Side-chain changes in a minibinder against ThiQ

The target was the thiamine import ATP-binding protein ThiQ from Gammaproteobacteria.

Target sequence: MLSFDVSYHWHNFHAHYQAQLALGVTSILGASGGGKSTLLSLLGGYIEGQGSLQFAGQELLSLAPYERPITTLFQSDNLFPQLSVWDNIAIGLSPSRALSQAQQDKVNWALAQVQLQQHSDKFPDQLSGGQAQRVAIARVLVREKPILLLDEPFSALDPKLRSDMLHLIKTLTEQYQWTTIMVTHSPMDAILLGGQVLLVEEGKVAAQVPASVLRDPPSDSPFNRYLHVSPVAK

Starting binder sequence: MLSKKEASKKAEEKAEKLTPKLKTMSKEELKELHKEVGEKYVEVMSDPNSSDEDQQYYFLALRSVEEELEKR

Structure prediction before any mutation:
């Protein structure tokens, strides 16, 4: 279980995020500029907050990013077109790609998780859009962290491919009992993934509900208000 | 100006030049560099208008500093 109660302020921006997240997928919704990226940066350790961030009985807030059991996939994490599939995954472990045998085993494991074992020698221009996305996921997987942060990872994909990638994330999260946190602007992504949903507004967690609630949110729920003023949230 | 492949190769070349410098740095210097690179990494990766070269350079740079810290 990942639990946080973290405050952050910079100039006139004040944030206080408090939640407890079980194993599985948690989606983060909220308007642009409402503090979703700040929350991810606080969890990853790229900006300093005050309070607590606990995972498996360990306080993480004082740890540097590289010491945290957390890895992040950003939307802008694109494949290197001059590198093979193997090498695009290997740079997740070492930029030189001079891998130990143990690290090579991690790359092979990650290829299997995303079903690309037969494609390791290919280059990105030889891949379908879905295969390219699976390589990017494999690059994150080789870090073998129990907490995954995904920052709008599939926003540019056509609906079928997006659904396939969300299903892959859900399946891997369940299989390996990860804590997966995904920022998305689409309530449909959250509904498809299941689990829990946080609404982040004005630097705080305004609500936390099961994803199924988004199909018909109560009239007094902050999610009802959010869905009304976010016309692209469908 | 640069094709995506040319930008990516430039980013890789820039990151390769960083690696020898990291080996000469103390752990304390590496921690400070990690903080600086990490802040830039998040800024660049969160900006849809950032260049492909910057995005890929800061990904590699951050991983390089982290790898060096993990060895220490």
């Amino acid at each position: 279980m990942l639990s946080f109660d973290v405050s952050y302020h910079w100039h006139n921006f004040h944030a206080h995020y408090q939640a407890q997240l079980a194993l599985g997928v948690t989606s983060i919704l909220g308007a642009s500029g409402g503090g979703k990226s700040t929350l991810l940066s606080l969890l990853g350790g790229y900006i300093e907050g005050q309070g607590s961030l606990q995972f498996a009985g360990q306080e993480l807030l004082s740890l540097a990013p590289y010491e945290r059991p957390i890895t992040t996939l950003f939307q802008s994490d694109n494949l290197f077109p001059q590198l093979s599939v193997w090498d695009n995954i290997a740079i997740g472990l070492s930029p030189s790609r001079a891998l130990s045998q143990a690290q090579q085993d991690k790359v092979n494991w990650a290829l299997a998780q995303v079903q690309l074992q037969q494609h390791s020698d290919k280059f990105p221009d030889q891949l379908s859009g879905g295969q390219a996305q699976r390589v990017a996921i494999a690059r994150v997987l080789v870090r073998e962290k129990p907490i995954l942060l995904l920052d709008e990872p599939f926003s540019a994909l056509d609906p079928k491919l997006r659904s396939d990638m969300l299903h892959l994330i859900k399946t891997l999260t369940e299989q390996y009992q990860w804590t997966t946190i995904m920022v998305t602007h689409s309530p449909m992504d959250a509904i498809l993934l299941g689990g829990q949903v946080l609404l982040v507004e004005e630097g705080k967690v305004a609500a936390q509900v099961p994803a199924s609630v988004l199909r018909d949110p109560p009239s007094d729920s902050p999610f009802n208000r959010y869905l009304h003023v976010s016309p692209v949230a469908k | 100006m640069l094709s995506k492949k040319e930008a990516s190769k430039k980013a890789e070349e820039k990151a390769e030049k960083l690696t020898p410098k990291l080996k000469t740095m103390s752990k304390e210097e590496l921690k400070e560099l990690h903080k600086e690179v990490g802040e830039k990494y998040v800024e660049v990766m969160s900006d849809p208008n950032s260049s492909d070269e910057d995005q890929q350079y800061y990904f590699l740079a951050l991983r390089s500093v982290e790898e060096e810290l993990e060895k220490r």

Nothing was measured at the bench, so all structures and effects on binding below are computed predictions.

The first candidate, H34N's pairing of helices 2 and 3 as H34→N/E66→K, was far inferior to the start by the score. Binder H34 had rested against target P65 and Y66, while binder E66 touched the same tyrosine and formed a salt bridge with target R143. The mutant could not be placed reliably on ThiQ. Repulsion between the new lysine and R143 was plausible, but neither mutation was tested alone. The start remained the parent, the best design so far and the basis for the next candidate.

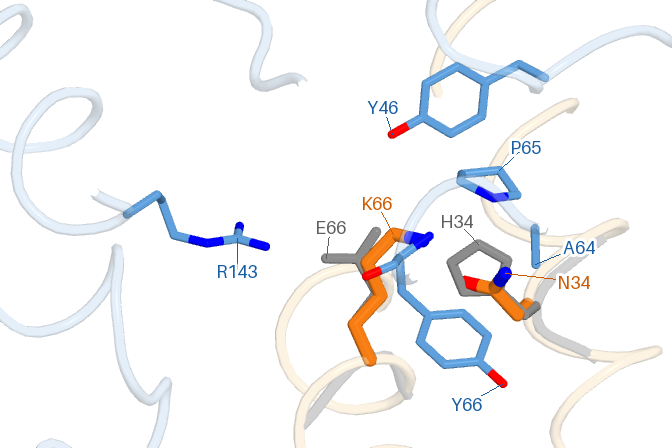
H34→N/E66→K is laid onto the parent's pose near target P65, Y66 and R143, with old side chains gray, new ones orange and target residues blue. In every panel, a dashed line is a polar contact in that particular model; the discussion ignores those that don't recur across predictions.

With E39→K/L60→I, the modelled interface improved, and this candidate became the parent. On helix 3, the branched isoleucine kept leucine's contact with target F80 and also reached the hydrophobic I91. On helix 2, E39 had only grazed target Y46, and the lysine found no lasting partner. Either closer packing or the altered charge could have contributed.

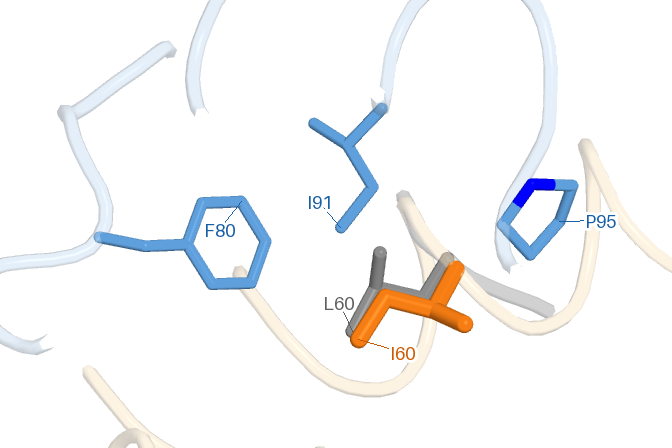
L60→I is shown beside target F80, I91 and P95.

D47→A/R63→Q was expected to hurt and was set aside. Binder D47, in a loop, had made a backbone hydrogen bond with target S76, which alanine scarcely reached. On helix 3, R63 had bonded to the backbone of target G92 and L93, whereas glutamine bonded to target R143. Removing a positive charge near R143 apparently did not make up for the lost bonds.

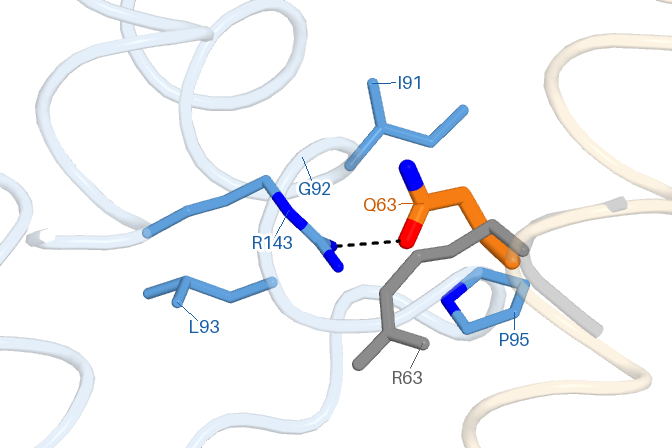
R63→Q is shown with target G92, L93, P95 and R143.

K5→D, on helix 1, made the modelled interface deteriorate sharply, so the lysine stayed. It had lain against target Q82, while the aspartate touched target P81 instead. That small shift hardly explained so large an effect, although the shorter reach or reversed charge may have mattered.

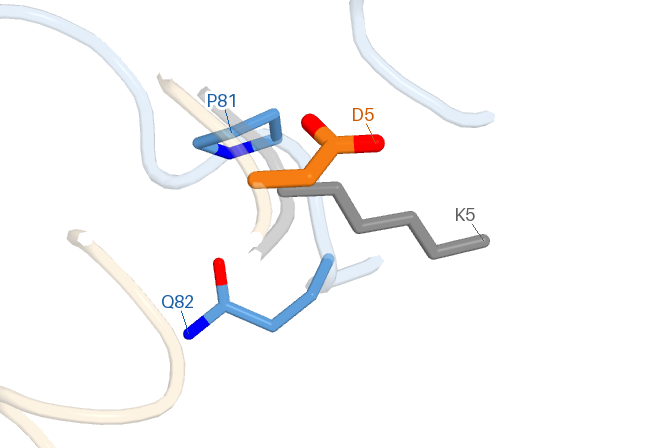
K5→D is shown next to target P81 and Q82.

The helix 2 pair Y41→Q/S46→Q was superior by the score and was carried forward. Binder S46 had only brushed target F74 and D151, but the longer glutamine hydrogen-bonded to D151. At binder position 41, glutamine kept tyrosine's contact with target F74 and gave up target Y46. The new bond was a likely contributor, though the mutations came together and other contacts shifted too.

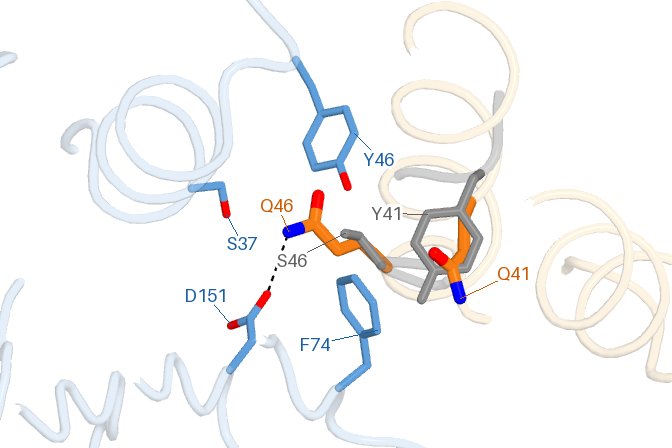
Y41→Q/S46→Q is shown among target S37, Y46, F74 and D151.

E12→M/L69→V left the score about level, and the parent was retained. On helix 1, E12 had hydrogen-bonded to target Q82 and paired with target R97. Methionine lost both links, stayed against target F80 and added L83, perhaps trading polar contacts for comparable nonpolar ones. On helix 3, valine touched target Y66 as leucine had.

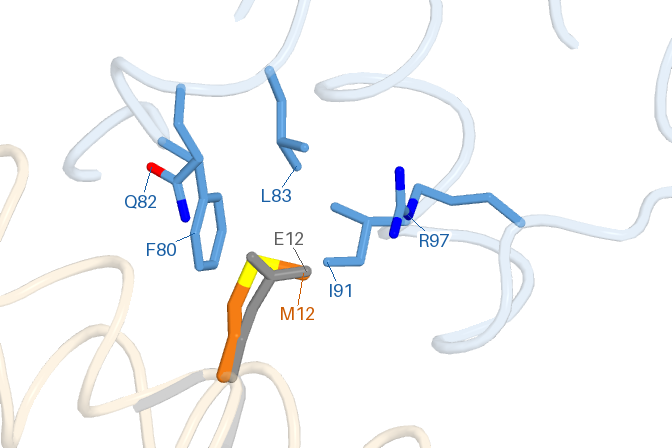
E12→M is shown with target F80, Q82, L83 and R97.

Q46→R/L69→M was expected to hurt considerably and was dropped. Arginine replaced glutamine's hydrogen bond to target D151 with a salt bridge and added hydrogen bonds to target S37 and S41, while methionine stayed on target Y66. These contacts did not explain the result. Elsewhere, binder I60 lost its packing against target P95 and binder R63 against target L93, so fitting the new side chains may have disturbed helix 3.

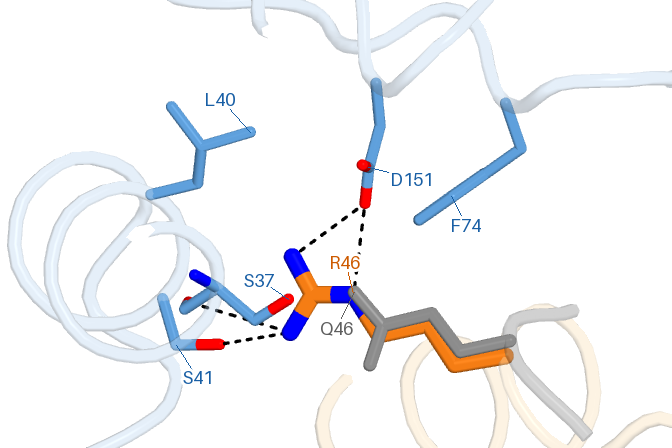
Q46→R is shown near target S37, S41 and D151.

Under S8→Y/Q56→V, the modelled interface deteriorated, and neither mutation was kept. On helix 1, tyrosine lay against target F80 and P81 but lacked serine's hydrogen bond to Q82. On helix 3, valine still touched F80 but could not reproduce glutamine's bonds to target N78 and L79. This target loop seemed to reward polar partners as well as packing, though the cost could not be divided between the two sites.

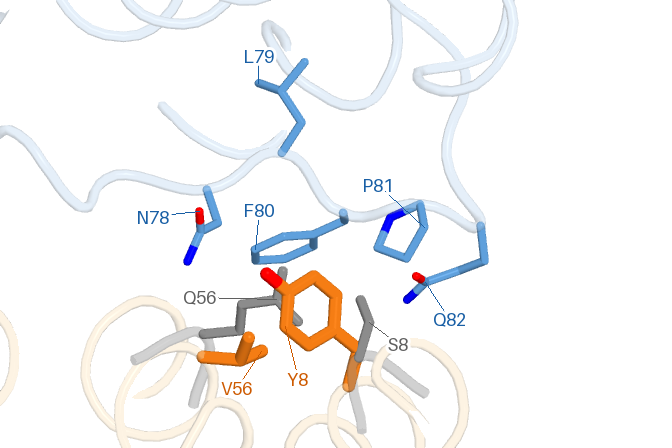
S8→Y/Q56→V is shown along target N78, L79, F80, P81 and Q82.

R63→Y was inferior by the score, leaving the parent in place. Tyrosine packed against target G92, P95 and R143 but made neither of arginine's hydrogen bonds to the backbone of G92 and L93. Glutamine had lost those bonds too. Reaching that backbone therefore appeared to be worth the price of a nearby like charge.

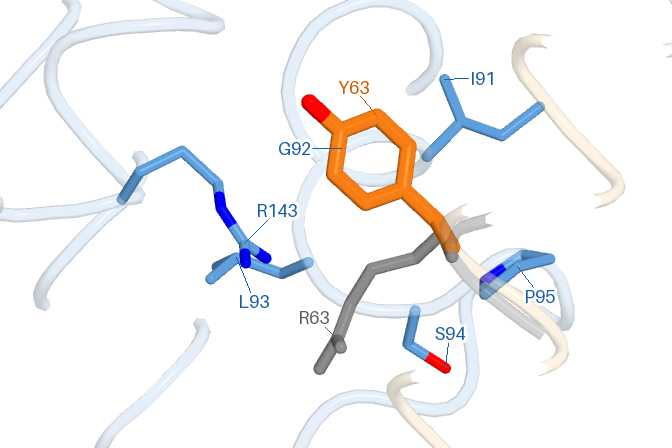
R63→Y is shown beside target G92, L93, P95 and R143.

D52→F, on helix 3, was expected to help, and it joined the parent. Aspartate had made only glancing contact with target N78, whereas the phenyl ring settled against both N78 and P81. As the sole mutation, it earned the credit, probably by covering more of the loop, since proline offers a good surface for an aromatic ring. Binder M45 also regained a backbone hydrogen bond with target S76, while binder Q55 lost its bond to N78.

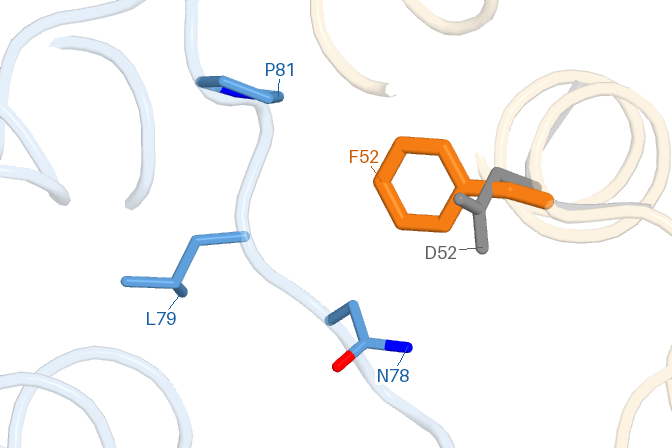
D52→F is shown with target N78, L79 and P81.

K4→I/V42→F made little difference to the modelled interface and was not adopted. On helix 1, isoleucine rested on target P81, which lysine had hardly reached. On helix 2, phenylalanine kept valine's contacts with target Y46 and F74 and added L40. Extra hydrophobic contact thus brought no clear predicted gain.

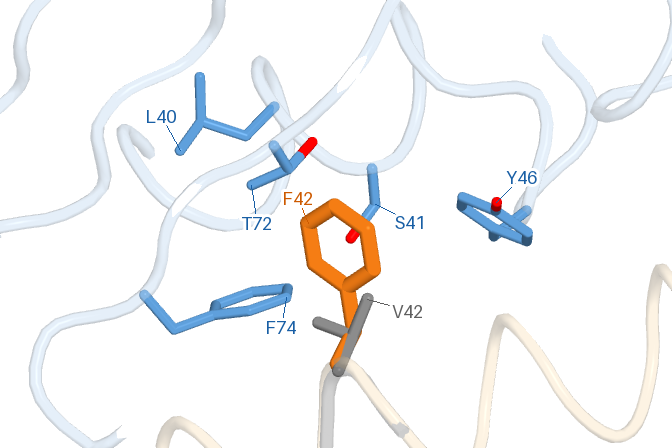
V42→F is shown among target L40, Y46 and F74.

K4→E/Q46→H was expected neither to help nor to hurt, so the parent stood. Binder position 4 remained at the fringe of target P81 with either charge. Histidine preserved glutamine's hydrogen bond to target D151, suggesting that another medium-sized donor could do the same job.

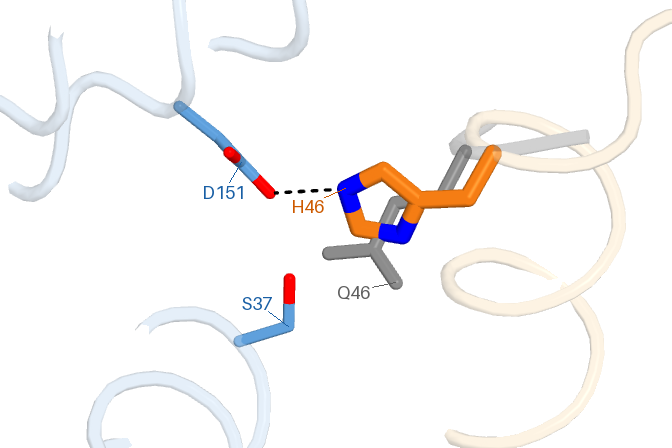
Q46→H is shown near target S37 and D151.

The helix 3 pair F59→Y/E66→Q roughly tied with the parent by the score and was not kept. Tyrosine met target F80 and R139 just as phenylalanine had. Glutamine stayed against target Y66 but lost the salt bridge to R143. That bridge therefore looked dispensable here, and its loss alone was unlikely to explain the first candidate.

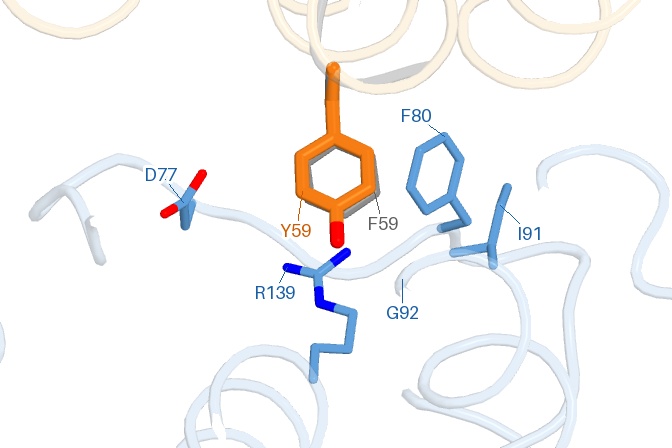
F59→Y is shown with target F80, I91 and R139.

I60→L left the modelled interface essentially unchanged, and isoleucine was retained. The restored leucine lost target P95 but touched both F80 and I91. The two isomers seemed interchangeable in this background, a reason for caution in crediting the second candidate's gain to isoleucine alone.

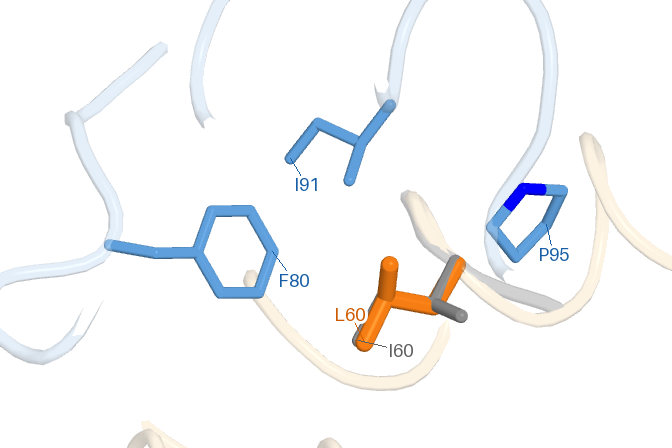
I60→L is shown against target F80, I91 and P95.

With L62→R/E70→Q, both on helix 3, the modelled interface deteriorated, and the parent was kept. Binder L62 had only skimmed target Y46, but arginine brought a positive charge close to target R143. Binder E70 had leaned on target Y66, while glutamine held no stable contact. Repulsion, lost packing or both could have been responsible.

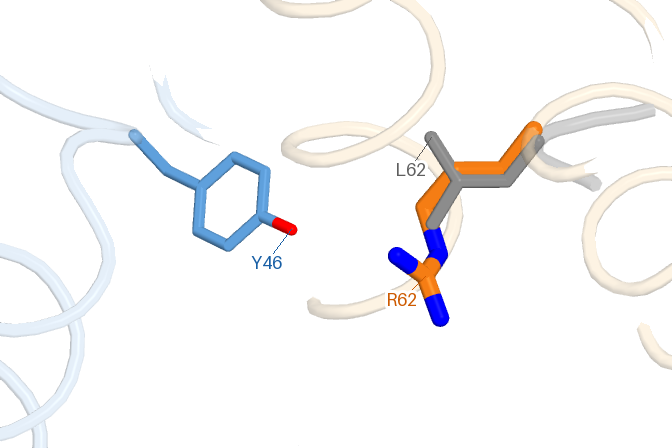
L62→R is shown beside target Y46.

The best design overall was the tenth candidate, which carried E39→K/Y41→Q/S46→Q/D52→F/L60→I. It was far superior to the start by the score, and its interface was predicted with confidence.

Final binder sequence: MLSKKEASKKAEEKAEKLTPKLKTMSKEELKELHKEVGKKQVEVMQDPNSSFEDQQYYFIALRSVEEELEKR

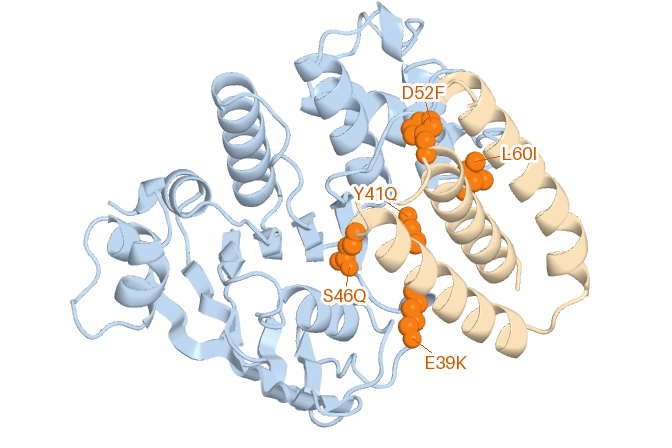
The whole final complex is shown with the target pale blue, the binder pale orange and the side chains that differ from the start as orange spheres.

The predictions favored hydrophobic cover for target F80, P81 and I91, supplied by phenylalanine at binder position 52, an aromatic ring at 59 and isoleucine or leucine at 60. Around this patch they favored hydrogen-bonding side chains: arginine at 63 for the backbone of target G92 and L93, glutamine or histidine at 46 for target D151, and probably serine at 8 and glutamine at 56 for the target loop from N78 to Q82. Lysine was strongly preferred to aspartate at binder position 5, while positions 4, 12, 42 and 69 tolerated some change.

Besides that aspartate, the clearest thing to avoid was tyrosine in place of binder R63. Less certainly, because they were tested only alongside other mutations, the predictions disfavored arginine at binder position 46 and new positive charges at binder positions 62 and 66, near target R143.